Scientist: The target is a STAS-like domain-containing protein from Alphaproteobacteria, possibly just one domain of it: MDIPIGSAVSDTEINIARDFSRYPSGRVVLDGPNSGERFRDQFLIPALNSSERIVIVLDGVRGYPSSFTEEAFGGLVRAGFDKEDLLRRIRISFASEAYCGYKDDILDAIKQASPP

The starting binder is a nanobody: QVQLVESGGGSVQAGGSLRLSCAASGSIGRFRQIGWFRQAPGKEREGVAALLVKLGITYYADSVKGRFTVSLDNAKNTVYLQMNSLKPEDTALYYCAAAARVGGRFLSVSTYDYWGQGTQVTVSA

The predicted pose of the binder on its target:
């Protein structure tokens, strides 16, 4: 699908701190309201459905537990999303160098997850 | 070769219901994304419903939300589209479609690699 010139369509930004939670925590919805499963199903999947590219802004969150990251992003692969498509379509954005490790964790979660 | 075969089409009065079936020649469990599409005479083929098989998450076109339901029966290797409160504007050739991976836009034709031949639904006023 071609993106029209001079348009901001096809990109969706998810600012985790603003749109979801400043305290992401837990893997599944039974772990609490800020779980990786909830972020995946209610934020990531709808965004991937509506836009060719999505931007995930990490700033403003105190930290990203590995269970949250693995379920949110690795869980996409387990749901049947193609790894190469995800790596191409998801852009991780942050201003502070403190988030570099979390970007690596997200990309690793996608790369390491087993397709179904 | 994977083949998808729709059935259950027919004629019905407005307000009625129909259930469409889509059977796969191989295991339908190999597909990760299933869609239903329709094409009315003189119109483009449009997405009606989608199912992300592994998660059980469904999407619907606005025109059918609350009236249509997609479901999967793994034991029967069959996907269903339950169509309630049918309207004359639902008259179309309905297609089942599938993809081996989840991707693209879920109600977009280009997202799907495997297609059935279609089953006709006609809704009388």
């Amino acid at each position: 699908m071609d993106i029209p010139i001079g348009s901001a369509v096809s990109d969706t930004e998810i600012n985790i701190a603003r749109d979801f939670s400043r305290y992401p925590s837990g893997r599944v919805v039974l772990d609490g309201p800020n779980s990786g499963e909830r972020f995946r199903d209610q934020f990531l999947i709808p965004a991937l459905n509506s836009s060719e590219r999505i931007v995930i802004v990490l700033d403003g969150v105190r930290g990203y537990p590995s269970s949250f990251t693995e379920e949110a992003f690795g869980g996409l692969v387990r749901a049947g999303f193609d790894k190469e498509d995800l790596l191409r379509r998801i852009r991780i954005s942050f201003a502070s160098e403190a988030y570099c490790g979390y970007k690596d964790d997200i990309l690793d979660a996608i790369k390491q997850a087993s397709p179904p | 070769q994977v083949q998808l075969v729709e059935s259950g089409g027919g004629s019905v009065q407005a307000g009625g219901s129909l259930r469409l079936s889509c059977a796969a020649s191989g295991s339908i469990g190999r597909f990760r994304q299933i869609g239903w599409f329709r094409q009315a005479p003189g119109k483009e083929r449009e997405g009606v419903a989608a199912l992300l098989v592994k998660l059980g998450i469904t999407y619907y076109a606005d025109s059918v939300k609350g009236r249509f339901t997609v479901s999967l029966d793994n034991a029967k290797n069959t996907v269903y589209l339950q169509m309630n409160s049918l309207k004359p504007e639902d008259t179309a050739l309905y297609y089942c479609a599938a993809a081996a991976r989840v991707g693209g836009r879920f109600l977009s034709v280009s997202t799907y690699d495997y297609w059935g031949q279609g089953t006709q639904v006609t809704v009388s006023a």

Where does it sit?

Colleague: The site includes the target's helical residues Arg40, Asp41, Ile45, Asn49 and Ala79, and loop residues such as Gly80, Phe81, Asp82 and Pro116. The nanobody approaches with all three CDR loops, and numbering is sequential along each chain, with no antibody scheme. All structures and outcomes here are computed rather than measured, with binding inferred from how each modelled interface rates. Each trial edits the template, meaning the best design so far.

Scientist: How would you characterise the binding outcome of G103R+S108R?

Colleague: Binding is predicted to improve, so this becomes the template. Neither CDR3 position had a steady contact. Arg108 still has none, but Arg103 lies against the target's Asp85, plausibly a good match of charges. The binder's Val102 gains a backbone hydrogen bond to the target's Asp82, and its Leu52 and Tyr59 reach the target's Phe81 and Asn49, respectively, though its grip on Pro116 loosens. Neither edit can take sole credit.

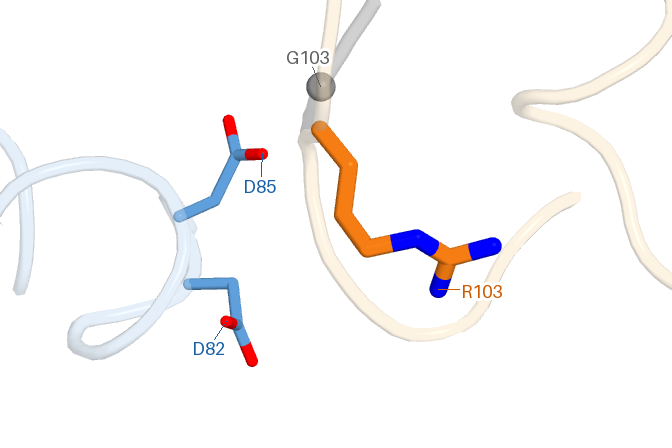
G103R beside the target's Asp82 and Asp85, with the old residue gray, the new one orange and target residues blue. Throughout, dashed lines are the polar contacts of just the one model drawn; the text counts only contacts that most of the models share.

Scientist: Would you expect Y59K+F106L to destabilise the complex?

Colleague: Yes, it is likely much less stable, and no reliable placement emerges. In the template, CDR2's Tyr59 rests on the target's Ile45 and Asn49, while CDR3's Phe106 covers both of those and Phe81. Removing both rings probably leaves this largely hydrophobic patch poorly covered.

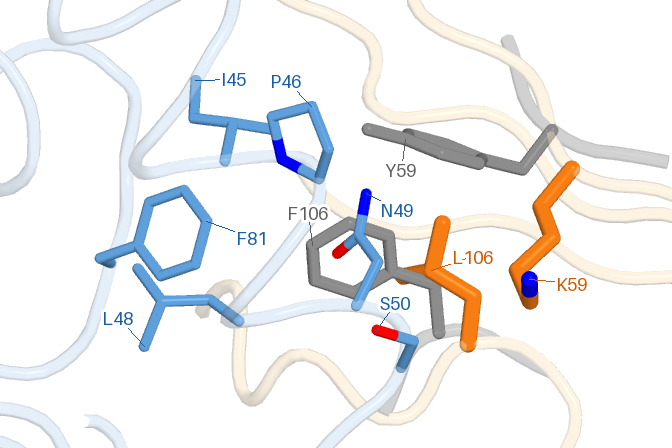
Y59K+F106L with the target's Ile45, Asn49 and Phe81.

Scientist: What is the net effect of R101L+R105Q?

Colleague: Essentially none is predicted, so the template stays. In CDR3, Leu101 touches the target's Asp82 as arginine did. Gln105 keeps the hydrogen bond to the target's Asn49 backbone and adds one to Ser50's. Neither positive charge appears essential.

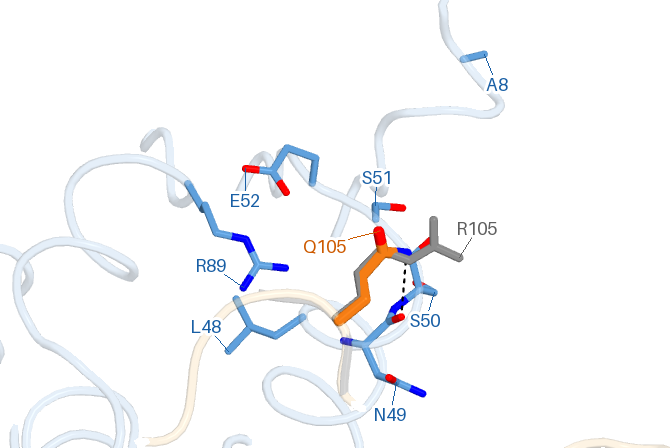
R105Q with the target's Asn49, Ser50 and Ser51.

Scientist: Should I expect I57L+R105Y to boost binding?

Colleague: No, expect a large decline. CDR2's Leu57 still meets the target's Asp41, and Tyr105 forms new hydrogen bonds along the target's Asn49 to Glu52 stretch. But the binder shifts, its Tyr59 leaving the target's Ile45 and Asn49, and its Leu52 leaving Phe81. Accommodating the rigid ring may cost more than those bonds return.

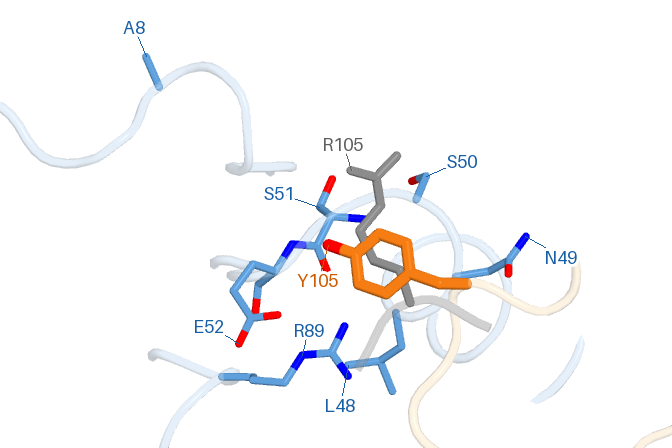
R105Y with the target's Asn49, Ser50, Ser51 and Glu52.

Scientist: How does Y59R+R105I come out?

Colleague: Predicted binding is about unchanged, and the template stands. Arg59 only grazes the target's Ile45, Pro46 and Asn49, while the binder's Ile57 moves from Asp41 to Ile45, perhaps compensating. Ile105 gives up arginine's hydrogen bond but still lies against the target's Asn49 and Ser51. That bond and the ring at 59 both look dispensable here.

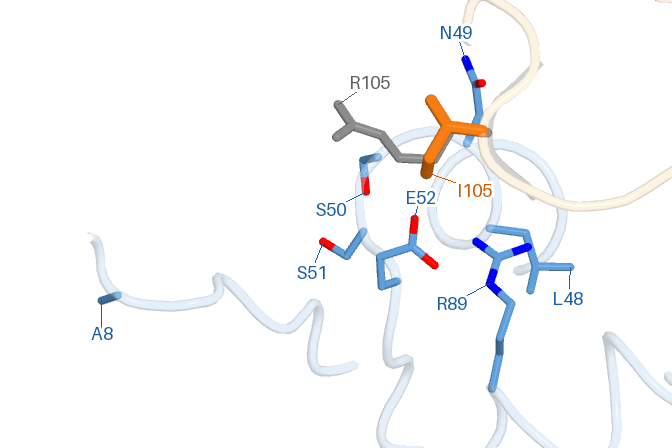
R105I with the target's Asn49, Ser50 and Ser51.

Scientist: Would L52F+R105S destabilise the complex?

Colleague: Very likely, and severely, since the prediction finds no dependable arrangement. CDR2's Leu52 had fitted against the target's Phe81, where a ring may be too bulky. Serine at 105 may also be too short to cover the target's Asn49 to Ser51. Either could be responsible.

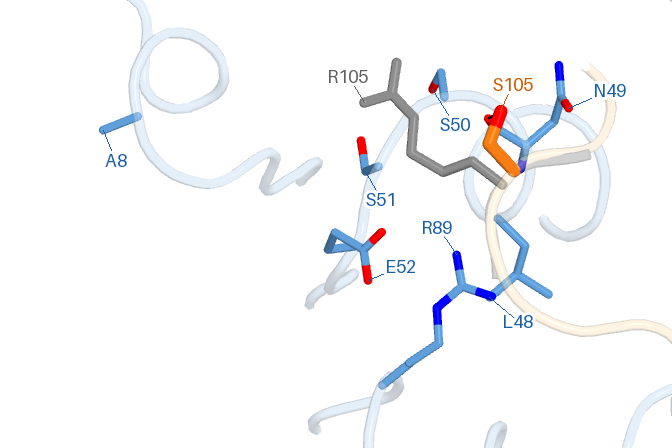
R105S with the target's Asn49, Ser50 and Ser51.

Scientist: What is the net effect of L52Y+L55I?

Colleague: A large predicted loss, again without a trustworthy position for the binder. These CDR2 leucines had met the target's Phe81 from position 52, and Arg40 and Ala79 from 55. A second poor result with a ring at 52 suggests limited room, although isoleucine's branching near the backbone could also spoil the fit at 55.

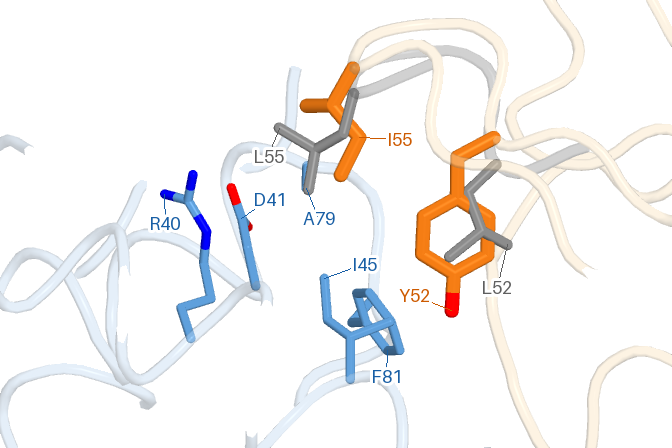
L52Y+L55I with the target's Arg40, Ala79 and Phe81.

Scientist: Should I expect a boost from Y59H+F106Q?

Colleague: No, expect a steep decline, with the binder shifting. His59 and Gln106 both stay on the target's Asn49, the glutamine hydrogen-bonding to it. Both lose the target's Ile45, however, and position 106 also loses Phe81. A polar contact seems a poor exchange for covering those hydrophobic side chains.

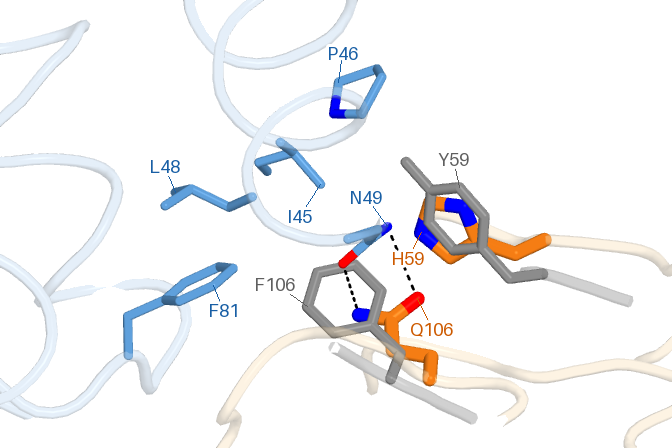
Y59H+F106Q with the target's Ile45, Asn49 and Phe81.

Scientist: How would you characterise I57G+F106L?

Colleague: Predicted binding is badly impaired. Gly57 loses the target's Asp41. Leu106 keeps its contact and backbone hydrogen bond with the target's Asn49, but reaches neither Ile45 nor Phe81, so being hydrophobic is apparently not enough. The binder's Leu55, Tyr59 and Arg101 lose contacts too, and glycine's flexibility may contribute.

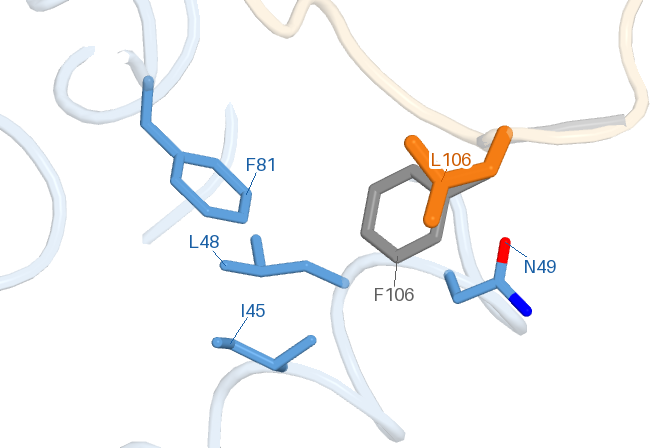
F106L with the target's Ile45, Leu48, Asn49 and Phe81.

Scientist: Would you expect G104E+F106A to destabilise the complex?

Colleague: Yes, it is likely greatly destabilised, and the binder docks differently. In the template, the backbone of CDR3's Gly104 hydrogen-bonds to the target's Asp85 and Arg89. Now Glu104 and Ala106 pair their backbones with the target's Phe94, and the glutamate forms a salt bridge with the target's Lys103. Stripping away the ring while putting an acid near Asp85 plausibly undermines the original fit.

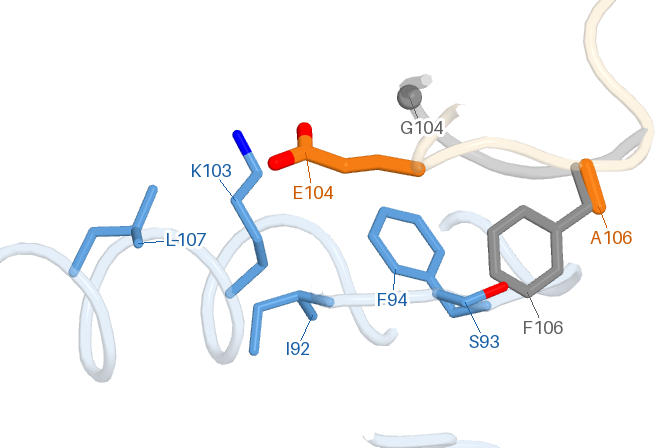
G104E+F106A near the target's Phe94 and Lys103, with the old binder laid onto the new pose.

Scientist: What is the net effect of K54V+V102I?

Colleague: A predicted gain, and both edits enter the template. In CDR2, Val54 keeps lysine's contact with the target's Ala79 and adds Pro116, nonpolar partners that suit it. In CDR3, Ile102 keeps valine's backbone hydrogen bonds to the target's Gly80 and Asp82, and may fit more fully against Gly80 and Phe81. The binder's Arg32 regains its hydrogen bond to the target's Pro116 backbone, and its Arg105 reaches Glu52. The credit belongs to the pair.

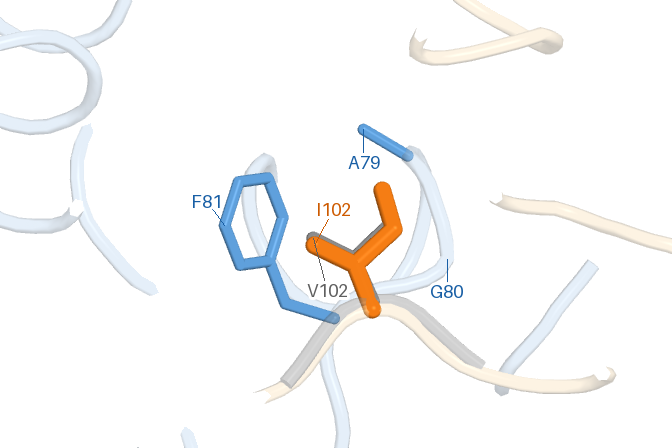
V102I with the target's Ala79, Gly80 and Phe81.

Scientist: Should I expect R101Y+R105L to boost binding?

Colleague: No, expect little change, so neither is kept. Tyr101 still touches the target's Asp82. Leu105 lies along the target's Asn49 to Ser51, without arginine's hydrogen bond or its reach to Glu52. Both positions again seem tolerant of uncharged replacements.

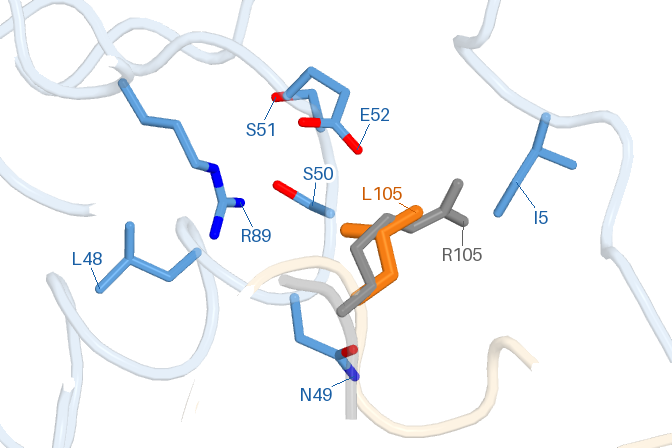
R105L with the target's Asn49, Ser50, Ser51 and Glu52.

Scientist: What is the binding outcome of Y59M+I102M?

Colleague: A large impairment is predicted. Met59 keeps the target's Asn49 but loses Ile45, and the binder's Leu52 comes away from Phe81. Met102 preserves isoleucine's contacts, backbone bonds included. Flexible methionines may hold the hydrophobic patch less firmly, but since arginine was tolerated at 59, the contacts don't fully explain so large a drop.

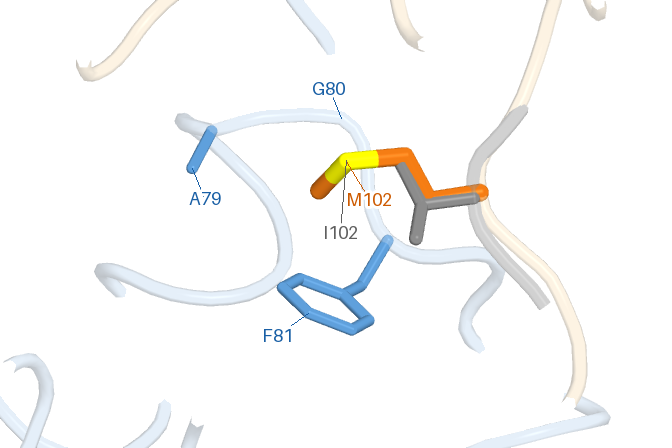
I102M with the target's Ala79, Gly80 and Phe81.

Scientist: Would I57L+A100Y destabilise the complex?

Colleague: No, stability likely stays about the same, as does the template. Ile57 only brushed the target's Asp41 and Ile45, whereas leucine settles against Ile45, though the binder's Tyr59 loses Asn49. CDR3's position 100 makes no steady contact as alanine or tyrosine. Tolerance of Leu57 here points toward Tyr105 as the trouble in I57L+R105Y, albeit on a different template.

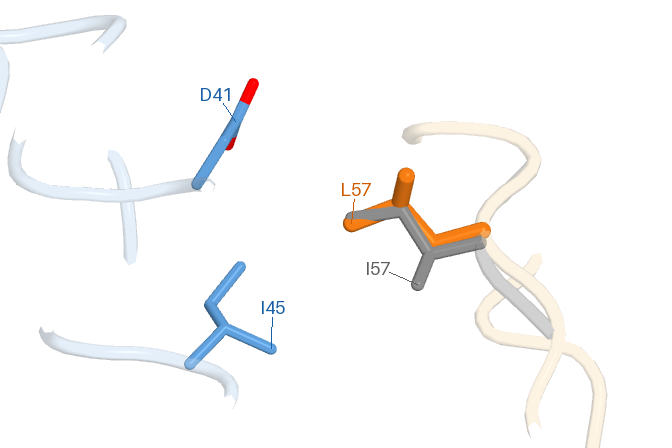
I57L with the target's Asp41 and Ile45.

Scientist: What is the net effect of R32K+I57L?

Colleague: No real change is predicted, so these are left out. CDR1's Lys32 keeps arginine's contacts with the target's Gly80 and Pro116, but not the hydrogen bond to Pro116's backbone, which therefore seems optional. Leu57 again meets the target's Ile45 while the binder's Tyr59 loses Asn49, apparently an even trade.

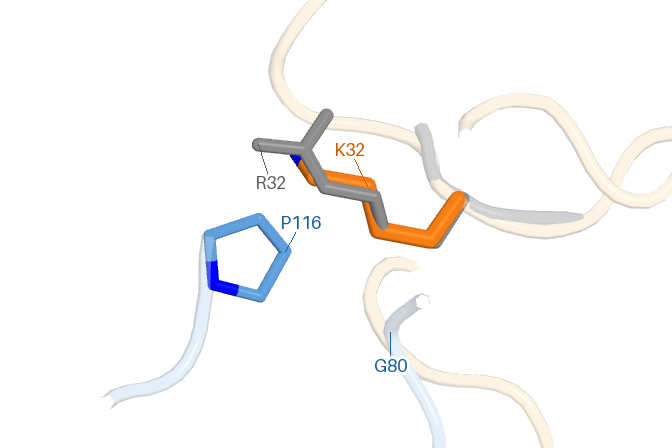
R32K with the target's Gly80 and Pro116.

Scientist: Should I expect V54I+R101E to boost binding?

Colleague: No, expect much the same, leaving the template as it is. Ile54 meets the target's Ala79 and Pro116 as valine did, though the binder's Arg32 loses its hydrogen bond. Glu101 still touches the target's Asp82, despite their like charges. Charge at 101 seems to matter little, perhaps because water screens it.

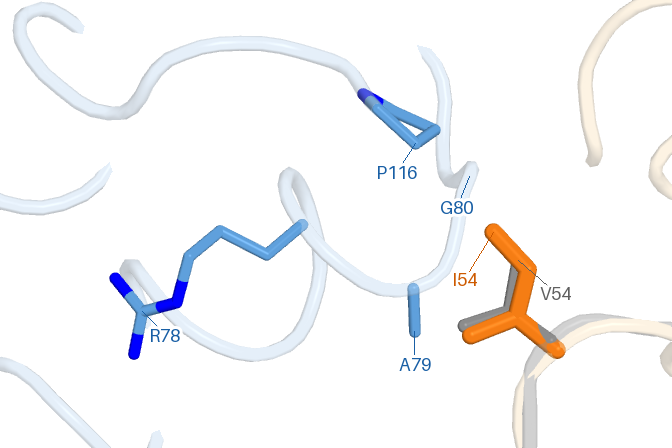
V54I with the target's Ala79 and Pro116.

Scientist: How would you characterise L55F+R101H?

Colleague: Binding is predicted to be impaired. Phe55 keeps the target's Arg40 and Ala79 and adds Ile45, but the binder's Val54 loses Pro116 and its Arg32 loses the hydrogen bond there. His101 leaves the target's Asp82 and merely skims Gly80. Given the earlier tolerance at 101, I suspect the larger ring at 55 nudges CDR2, though the edits aren't separated.

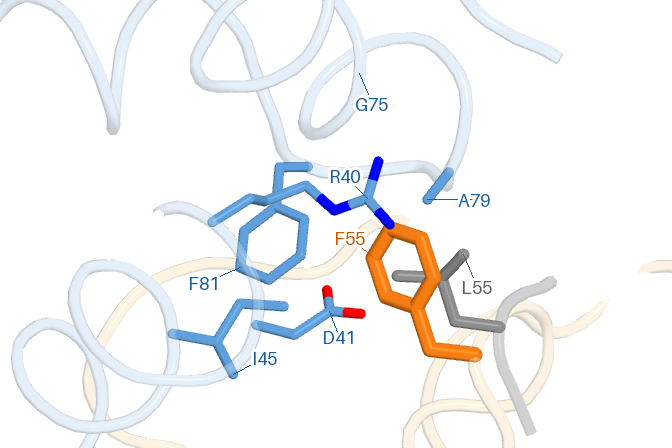
L55F with the target's Arg40, Ile45 and Ala79.

Scientist: Would you expect L55M+G104A to destabilise the complex?

Colleague: Yes, it is likely destabilised. Met55 trades the target's Arg40 for Ile45, and the binder's Leu52 loses Phe81. Ala104 keeps the backbone bonds to the target's Asp85 and Arg89 and adds contact with Leu48 and Arg89, while the binder's Arg105 forms a salt bridge to Glu52. These additions apparently fail to offset the rearranged CDR2, or the methyl group strains a spot suited to glycine.

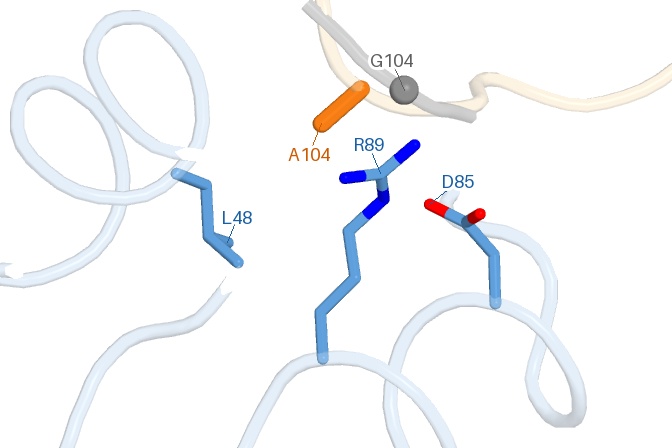
G104A with the target's Leu48, Asp85 and Arg89.

Scientist: Which design comes out best overall?

Colleague: The one carrying K54V+V102I+G103R+S108R. Its modelled interface is confident, and it is predicted to bind better than the start: QVQLVESGGGSVQAGGSLRLSCAASGSIGRFRQIGWFRQAPGKEREGVAALLVVLGITYYADSVKGRFTVSLDNAKNTVYLQMNSLKPEDTALYYCAAAARIRGRFLRVSTYDYWGQGTQVTVSA

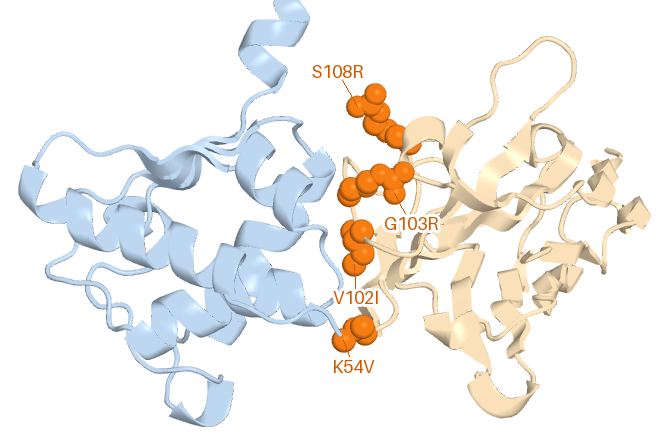
The whole final complex, with the target pale blue, the binder pale orange and side chains that differ from the start as orange spheres.

Scientist: So what does this target want from a binder?

Colleague: The predictions favor hydrophobic cover over the target's Ile45 and Phe81. The binder's Phe106 spans both and also meets Leu48 and Asn49, supported by Leu52 and Tyr59. Every variant replacing Phe106 fares far worse, though each carries a second edit.

They also favor a CDR3 held by its backbone: Ile102 bonded to the target's Gly80 and Asp82, and Gly104 to Asp85 and Arg89, with Arg103 beside Asp85. In CDR2, they favor valine or isoleucine at 54 against the target's Ala79 and Pro116, and leucine at 55.

There is more freedom elsewhere. Binder position 32 accepts lysine, 57 leucine, 59 arginine and 101 either charge, while 105 takes glutamine, isoleucine or leucine. The changes to avoid, all judged in pairs, are smaller or polar residues at 106, rings at 52, replacements for Leu55 or Gly104, serine or tyrosine at 105, and methionines at 59 and 102 together. Extra polar contacts bring no predicted gain in the variants where the hydrophobic patch loses its cover.